The binder covered a surface of a PAC domain-containing protein from Cyanobacteriota where a helix lies beside a set of strands. Hydrophobic side chains lined the middle of this surface, with loops and charged residues around its edges.

The target sequence was: MTSIVKDKSIFHHQATEAEIERYKGLLQTLSDAVDAKVSYVDKNQRYQFVNKQYEHWYETTADQLVGKTVHELMGEEYQQVKPYVESALSGQEVRYDCSLNFTDGQQRYLRITHIPHVSGSGEVVGIFVVCVDITEHKCLEEQLEQLKATEA

The starting design, a 71-residue minibinder, was: SRAEELVDEMARDPERSPEIARELRRELERMYREGRPIEGAETAAFFIRLFARRYADLPLTPEGLAAARRQ

Predicted complex (target, then binder):
């Protein structure tokens, strides 16, 4: 009952190996609870963590994705996100929409948020990435705009 | 919000973290099931932002993990 809660000194606490695994497990559990791709890349843009939605999207396992760079995973589509990734690595949280073209001609829209991982020393050591498929939302918006233009 | 309260409770009582995490997961699943994709994106970003702030010193890279293990 008398647990001591550290309010501001968490930044200086050296986590035990068990605590590290517990918090990584927490990240996995929380990120898998939302219908979103969630990942972490280090400052060299290499994936260190991906959630279940990444496995579904790329039809492979997390083990095959961890270690790749954002550029290696996205290929030519990387150019759309490159300036935003670089801005996030400089310490700026960014949110943007991008479109992806699939080989079957389908276009998908993603809303992407990059959240800098800033250490207690103030160094940006990586980025948390949240990516949501908003294709249906975009299609509905376009259909509503078409209907409004027709009725006018 | 309830999710913000749960994250704060985790900070105040680390020994209850597994119990609180299960409750937070249920709350997130409920919110996401009831939300639209845009609301889901905002919800996910909110929780990850809280996680990033709360656990800023968590070693998420092999280098950071190796350094922590040497302690």
């Amino acid at each position: 009952m008398t647990s001591i809660v550290k309010d501001k000194s968490i930044f200086h606490h050296q986590a035990t190996e068990a605590e590290i695994e517990r918090y990584k497990g927490l990240l996995q559990t929380l990120s898998d609870a939302v219908d979103a791709k969630v990942s972490y890349v280090d400052k060299n843009q290499r994936y260190q963590f991906v959630n279940k939605q990444y496995e579904h999207w790329y039809e492979t396992t997390a083990d095959q994705l961890v270690g790749k760079t954002v550029h290696e995973l996205m290929g030519e589509e990387y150019q759309q996100v490159k300036p935003y990734v670089e801005s996030a690595l400089s310490g700026q949280e960014v949110r943007y929409d991008c479109s992806l073209n699939f080989t079957d001609g389908q276009q998908r829209y993603l809303r992407i948020t990059h959240i800098p991982h800033v250490s207690g020393s103030g160094e940006v050591v990586g980025i948390f990435v949240v990516c949501v498929d908003i294709t249906e939302h975009k299609c509905l918006e376009e259909q509503l705009e078409q209907l409004k233009a027709t009725e006018a | 919000s309830r999710a913000e309260e749960l994250v704060d409770e985790m900070a105040r009582d680390p020994e209850r973290s597994p119990e609180i995490a299960r409750e937070l997961r249920r709350e997130l699943e409920r919110m996401y099931r009831e939300g639209r994709p845009i609301e889901g994106a905002e919800t996910a970003a909110f929780f990850i932002r809280l996680f990033a702030r709360r656990y800023a010193d968590l070693p998420l890279t092999p280098e950071g993990l190796a350094a922590a293990r040497r302690q």

Every structure here, and every gain, loss or lack of change in binding, was estimated by computation rather than measured. Each candidate carried one mutation in the binder and was compared with the working design, the best one up to that point. Residues given by three-letter name belong to the target unless marked as the binder's.

The first candidate changed serine 17 to asparagine in the binder's second helix, where the serine only grazed Arg22. Predicted binding was unchanged, and the starting design was kept. Asparagine brushed Arg22 and Tyr23, so one small polar side chain seemed to serve as well as another at this edge.

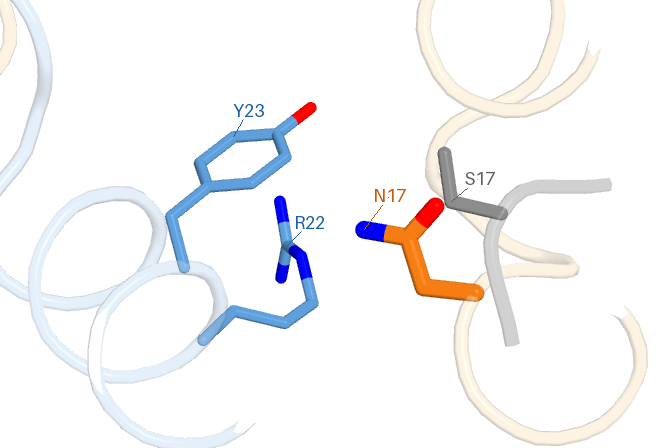
Serine 17 to asparagine is shown near Arg22 and Tyr23, with the old side chain gray, the new one orange and target residues blue. Throughout, dashed lines are the polar contacts of just the one model drawn; a bond that most other predictions lack is treated as absent in the text.

Arginine 54 to asparagine altered a residue of the third helix that had no consistent partner on the target. The mutation was predicted to be harmless but was not adopted. Asparagine found no lasting partner either, which probably explains why the positive charge was dispensable.

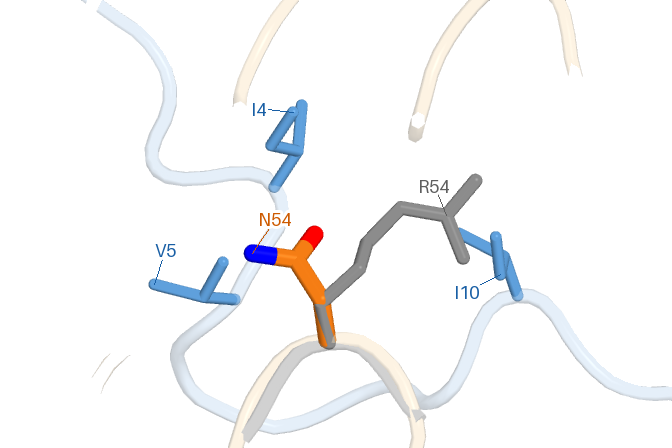
Arginine 54 to asparagine is shown with Ile4, Val5 and Ile10.

Tyrosine 32 to phenylalanine removed a hydroxyl group from the second helix. The tyrosine lay against Val34 and Asp35 and hydrogen-bonded to the backbone of Asp35. Predicted binding stayed level, so tyrosine remained. Phenylalanine kept only the Val34 contact, suggesting that the hydrogen bond added little, as is common where water can supply a replacement.

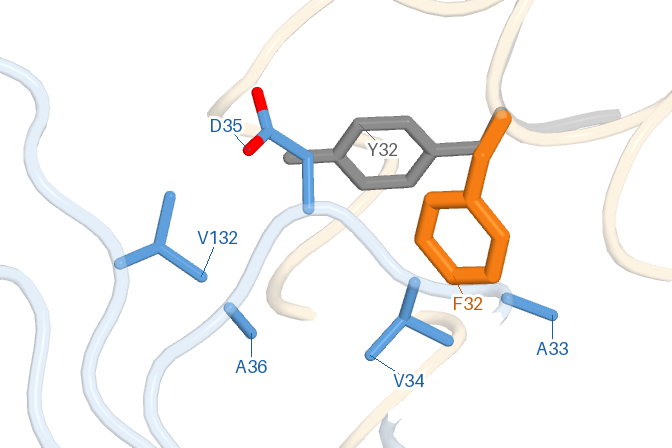
Tyrosine 32 to phenylalanine is shown beside Val34, Asp35 and their neighbors.

Next came tyrosine 55 to leucine, in the loop after the third helix, where the ring rested against Tyr23. This was predicted to be harmful and was dropped. No reliable bound arrangement emerged, so the new contacts were unknown. Leucine may have been a poor substitute for a broad aromatic face against Tyr23.

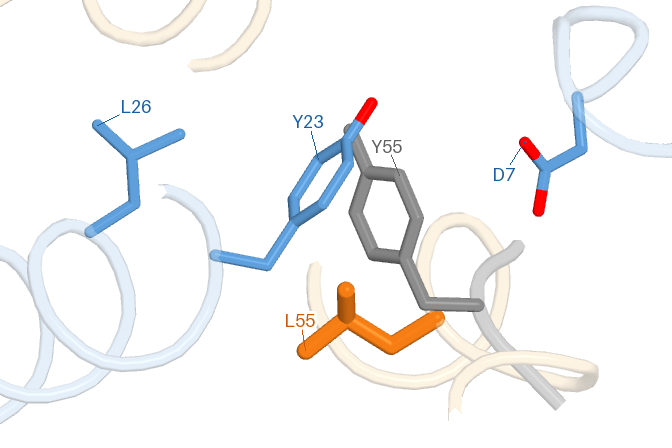
Tyrosine 55 to leucine is shown with Asp7, Tyr23 and Leu26.

Arginine 49 to lysine involved a third-helix residue that formed a salt bridge with Glu93 while lying near the like-charged Arg95. The swap left predicted binding unchanged, and arginine was retained. Lysine preserved the salt bridge and also touched Ile115. Either long, positive side chain apparently suited Glu93.

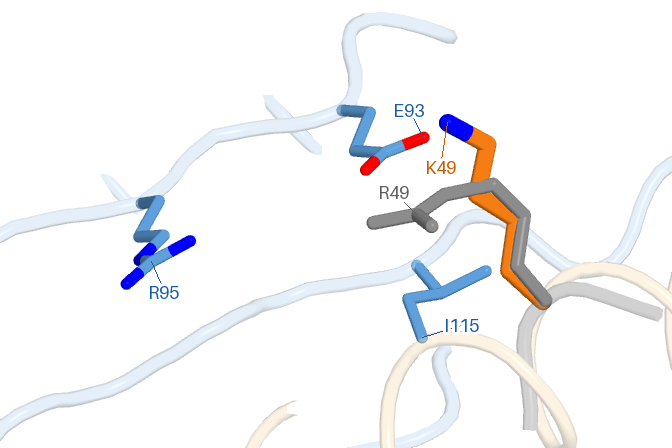
Arginine 49 to lysine is shown with Glu93, Arg95 and Ile115.

Isoleucine 48 to phenylalanine lay at the center of the interface, where the third helix pressed the isoleucine against Val38, Ile115, Phe128 and Val130 on the strands. Predicted binding was greatly improved, and this candidate became the working design. The ring gave up Ile115, kept the other partners and reached Leu27 on the target's helix. The binder also shifted, bringing its Leu28 against Val34 and its Pro37 against Asp35. The larger side chain probably filled the hydrophobic space between helix and strands more completely.

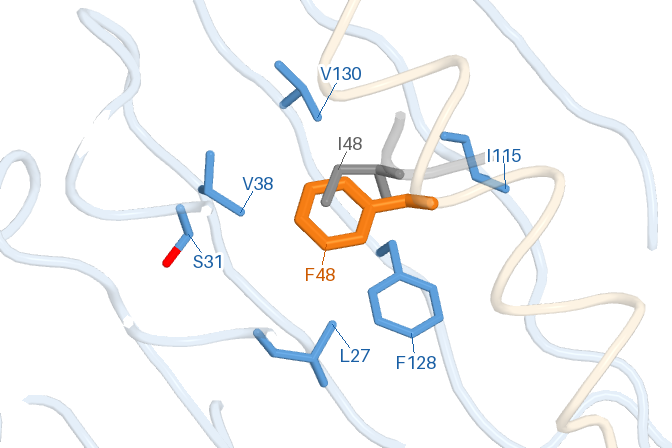
Isoleucine 48 to phenylalanine is shown among Leu27, Val38, Ile115, Phe128 and Val130.

Leucine 58 to tyrosine replaced a loop residue that touched Ile20 and Tyr23. It was predicted to be helpful and was carried forward alongside binder Phe48. Tyrosine lay against Ala15 and Ile20 and hydrogen-bonded to the backbone of Ala15. Nearby, binder Tyr55 gained contact with Ala15 and a hydrogen bond to Glu19, although binder Ala56 lost its backbone bond to His117. A ring with a polar tip likely suited this spot, which offers both nonpolar surface and exposed backbone.

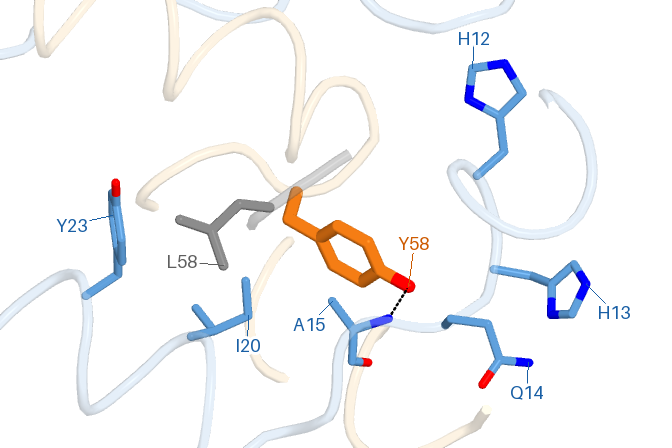
Leucine 58 to tyrosine is shown with Gln14, Ala15, Ile20 and Tyr23.

Tyrosine 55 to glutamate put a charge where the ring now touched Ala15, Glu19, Ile20 and Tyr23. The tyrosine also hydrogen-bonded to Glu19 and, through its backbone, to His117. Predicted binding was sharply reduced, and the candidate was discarded. As with leucine, the complex could not be modelled with confidence. Both replacements removed the aromatic ring, and glutamate may also have been repelled by Glu19.

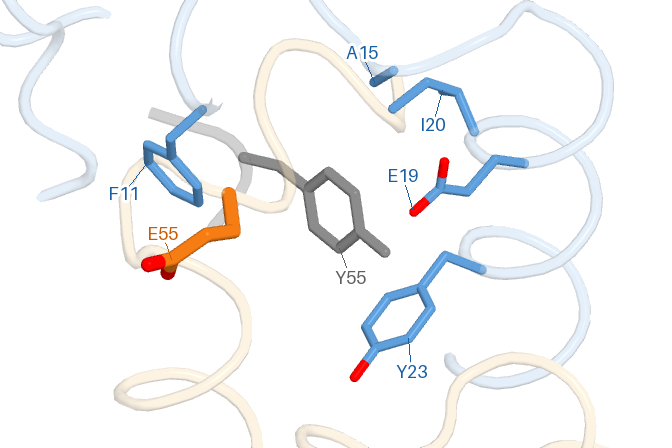
Tyrosine 55 to glutamate, laid onto the earlier design's pose, is shown with Ala15, Glu19, Ile20 and Tyr23.

Phenylalanine 51 to leucine shrank a third-helix side chain that sat against Tyr23 and Phe128. Predicted binding held steady, and the working design stood. Leucine reached the same partners, so hydrophobic bulk seemed sufficient here without a ring.

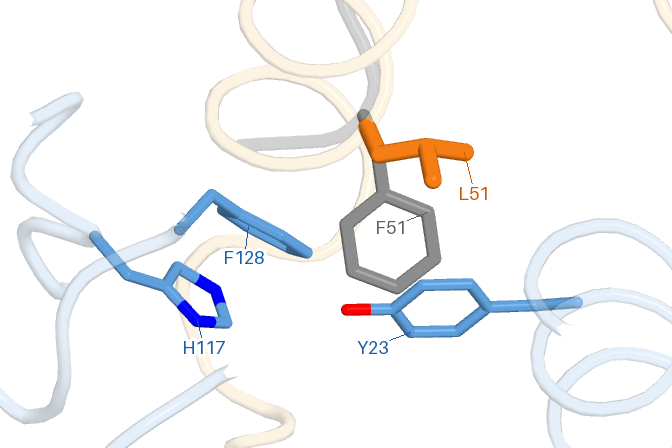
Phenylalanine 51 to leucine is shown with Tyr23, His117 and Phe128.

Proline 59 to serine changed a loop residue in contact with Val125. It was predicted to be very harmful, and proline stayed. Serine only skimmed Tyr40 and His117, while binder Tyr55 lost its hold on Glu19 and binder Tyr32 left Val34. Proline restricts the backbone, and removing it may have loosened the loop that positioned its neighbors.

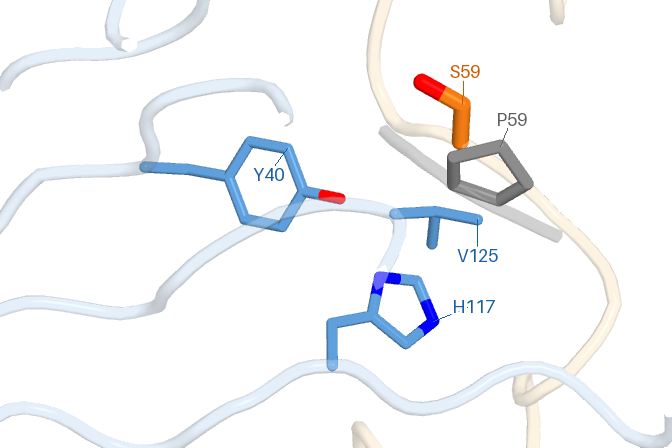
Proline 59 to serine is shown with Tyr40, His117 and Val125.

Arginine 49 to tyrosine removed the charge from a residue that paired with Glu93 and by now also leaned on Ile115. The result was a large reduction in predicted binding, and the mutation was set aside. The model gave no trustworthy placement for this binder. Since lysine had been tolerated, the lost salt bridge was a plausible cause, though a rigid ring might also have fitted poorly.

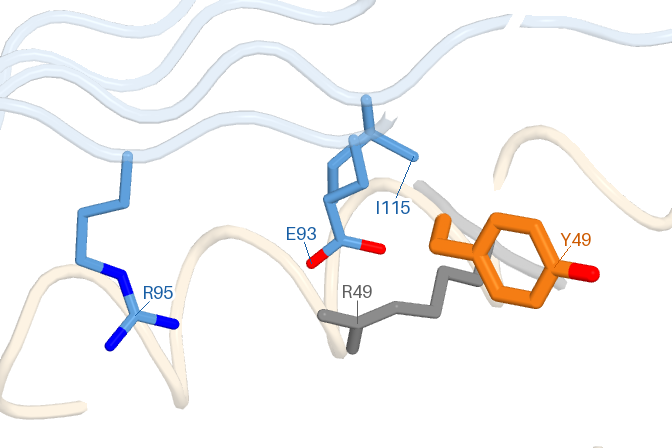
Arginine 49 to tyrosine is shown with Glu93, Arg95 and Ile115.

In the first helix, methionine 10 to phenylalanine replaced a side chain that made only glancing contact with Tyr23. Predicted binding was strongly reduced, so methionine was kept. Yet phenylalanine lay against Arg22, Tyr23 and Leu26, with a backbone hydrogen bond to Arg22, and binder Ser17 also bonded to Arg22. These added contacts did not explain the loss.

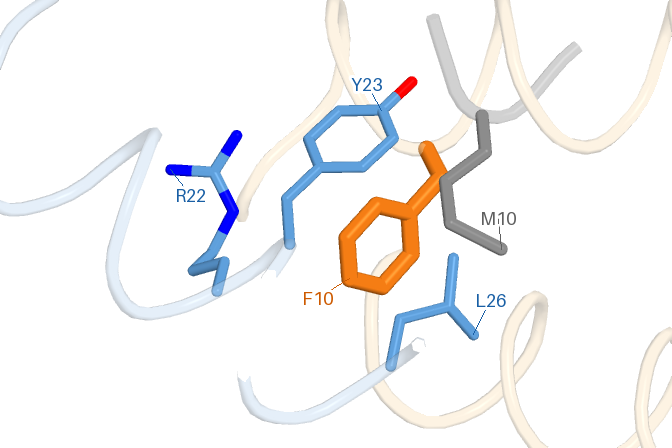
Methionine 10 to phenylalanine is shown with Arg22, Tyr23 and Leu26, the old binder laid onto the new pose.

Proline 59 to tryptophan placed a bulky side chain at the loop position next to Val125. This was predicted to be severely harmful and went no further. Tryptophan met Ile20, Lys24, Leu27 and Phe49, but the binder moved, and its Tyr55 lost both Ala15 and the hydrogen bond to Glu19. That bond had vanished with serine too, suggesting that proline's shaping of the loop mattered more than side-chain size.

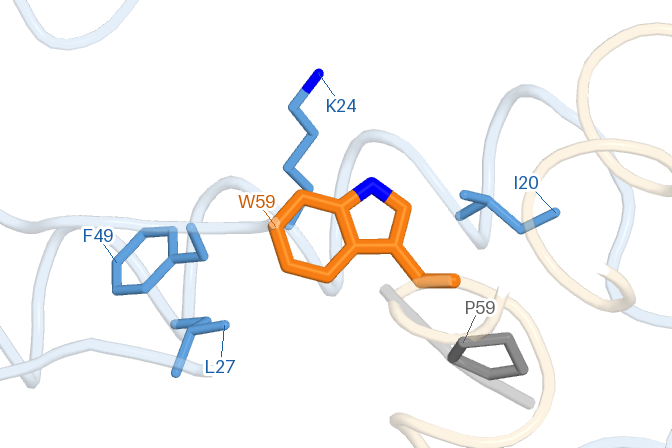
Proline 59 to tryptophan is shown with Ile20, Lys24, Leu27 and Phe49, the old binder laid onto the new pose.

Alanine 45 to methionine lengthened a third-helix residue that scarcely reached Ile115. Predicted binding was improved, and methionine joined binder Phe48 and Tyr58 in the working design. It spread across Thr113, Ile115 and Val130, and binder Phe51 gained contact with His117. The flexible, nonpolar chain probably covered strand surface that alanine was too short to use.

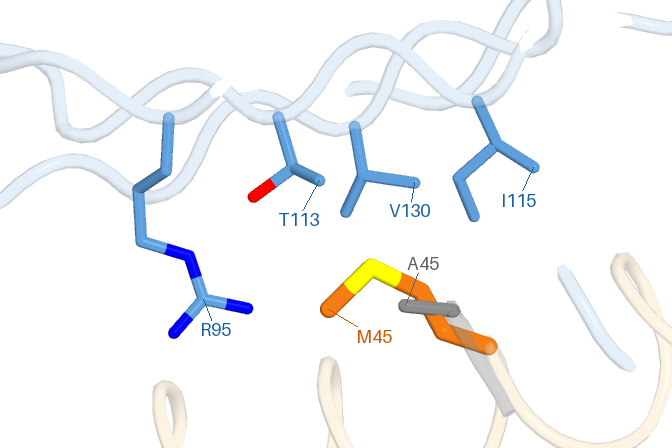
Alanine 45 to methionine is shown with Arg95, Thr113, Ile115 and Val130.

Phenylalanine 51 to leucine was then tried in this new setting, where the ring touched Tyr23, His117 and Phe128. It was predicted to be harmless, and phenylalanine again stayed. Leucine traded His117 for Leu27, and binder Ala52 settled against Phe128. The site appeared to accommodate either hydrophobic shape.

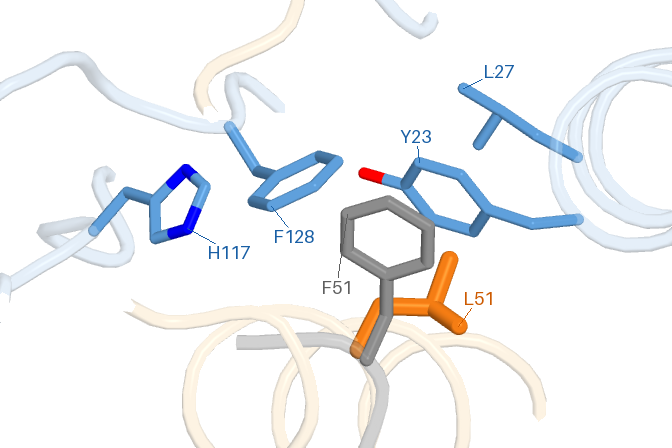
Phenylalanine 51 to leucine is shown with Tyr23, Leu27, His117 and Phe128.

Proline 37 to aspartate altered the start of the third helix, where proline rested on Asp35 and Val132. Predicted binding was much reduced, and the candidate was rejected. Aspartate lost that packing and placed its negative charge near Asp35, while binder Tyr32 came away from Val34. Repulsion and the loss of nonpolar contact likely both contributed.

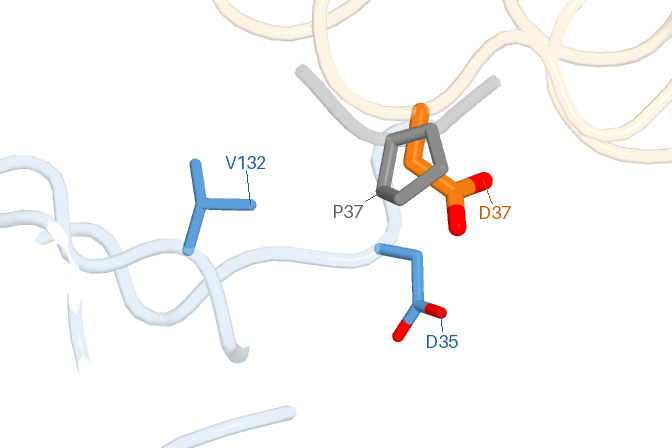
Proline 37 to aspartate is shown with Asp35 and Val132.

Phenylalanine 48 to alanine removed the ring seated among Leu27, Val38, Phe128 and Val130. The mutation was predicted to be harmful, so the ring was retained. Alanine touched only Phe128. Together with the earlier comparison against isoleucine, this suggested that the central hollow favors a large hydrophobic side chain.

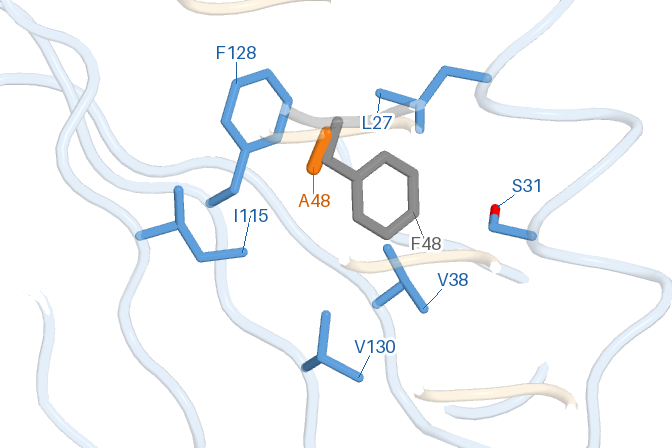
Phenylalanine 48 to alanine is shown among Leu27, Val38, Phe128 and Val130.

Alanine 56 to leucine enlarged a loop residue lying against Ser119. Predicted binding was heavily reduced, and alanine remained. Leucine instead met Ile20 and His117, bonding to the latter through its backbone, while binder Phe51 lost His117 and binder Phe47 lost Tyr23. The extra bulk may have unseated these aromatic residues of the third helix.

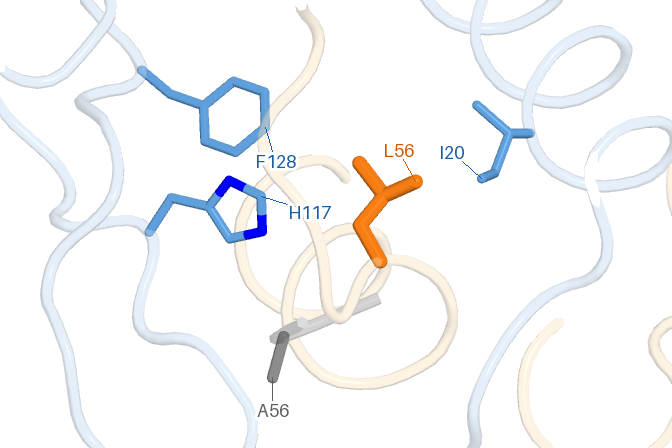
Alanine 56 to leucine is shown with Ile20, His117 and Phe128, the old binder laid onto the new pose.

Tyrosine 32 to valine shortened a side chain then spanning Ala33, Val34 and Asp35. Predicted binding was unchanged, and the working design was left as it was. Valine touched only Val34, just as phenylalanine had, so a modest hydrophobic contact seemed enough here.

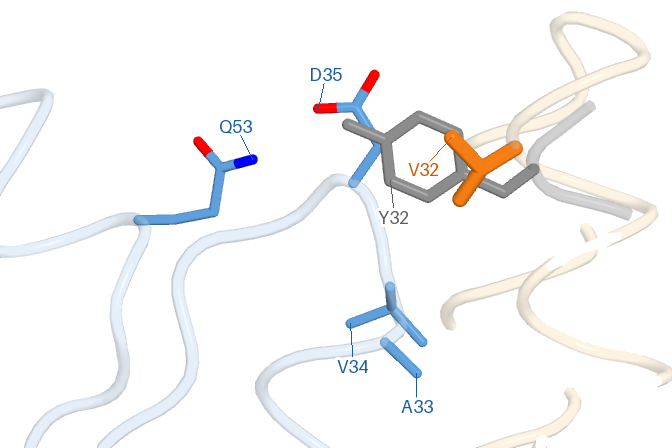
Tyrosine 32 to valine is shown with Ala33, Val34, Asp35 and Gln53.

The best design overall combined isoleucine 48 to phenylalanine, leucine 58 to tyrosine and alanine 45 to methionine. Its predicted binding was greatly improved over the start, and its interface was modelled with confidence.

Its sequence was: SRAEELVDEMARDPERSPEIARELRRELERMYREGRPIEGAETAMFFFRLFARRYADYPLTPEGLAAARRQ

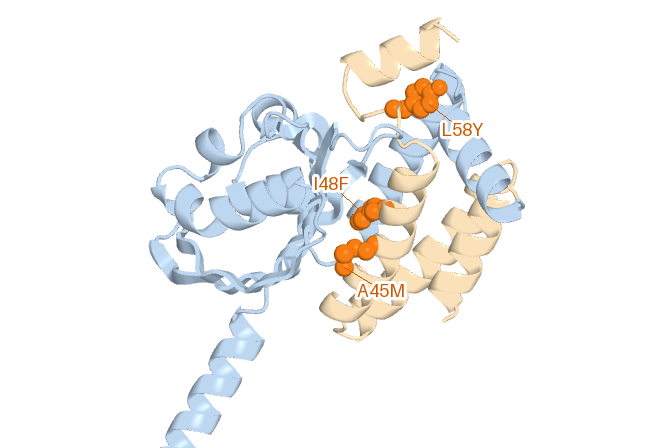
The final complex is shown with the target pale blue, the binder pale orange and the side chains that differ from the start as orange spheres.

For this target, the predictions favored a well-filled hydrophobic center: a large aromatic side chain at binder position 48, reaching from Leu27 to Phe128, and a long nonpolar one at 45, covering Thr113, Ile115 and Val130. At the edges they favored tyrosines at 55 and 58 against the stretch from Ala15 to Tyr23, and a positive charge at 49 facing Glu93. Proline was preferred at 37 and 59, and the small alanine at 56. Positions 32 and 51 accepted the other hydrophobic residues tried, while 17 and 54 tolerated asparagine.

The predictions argued against removing the ring at 48 or 55, replacing the charge at 49 with a ring, and placing acidic side chains beside Asp35 or Glu19. They also disfavored phenylalanine at 10, leucine at 56 and tryptophan at 59, all of which made new contacts yet reduced predicted binding.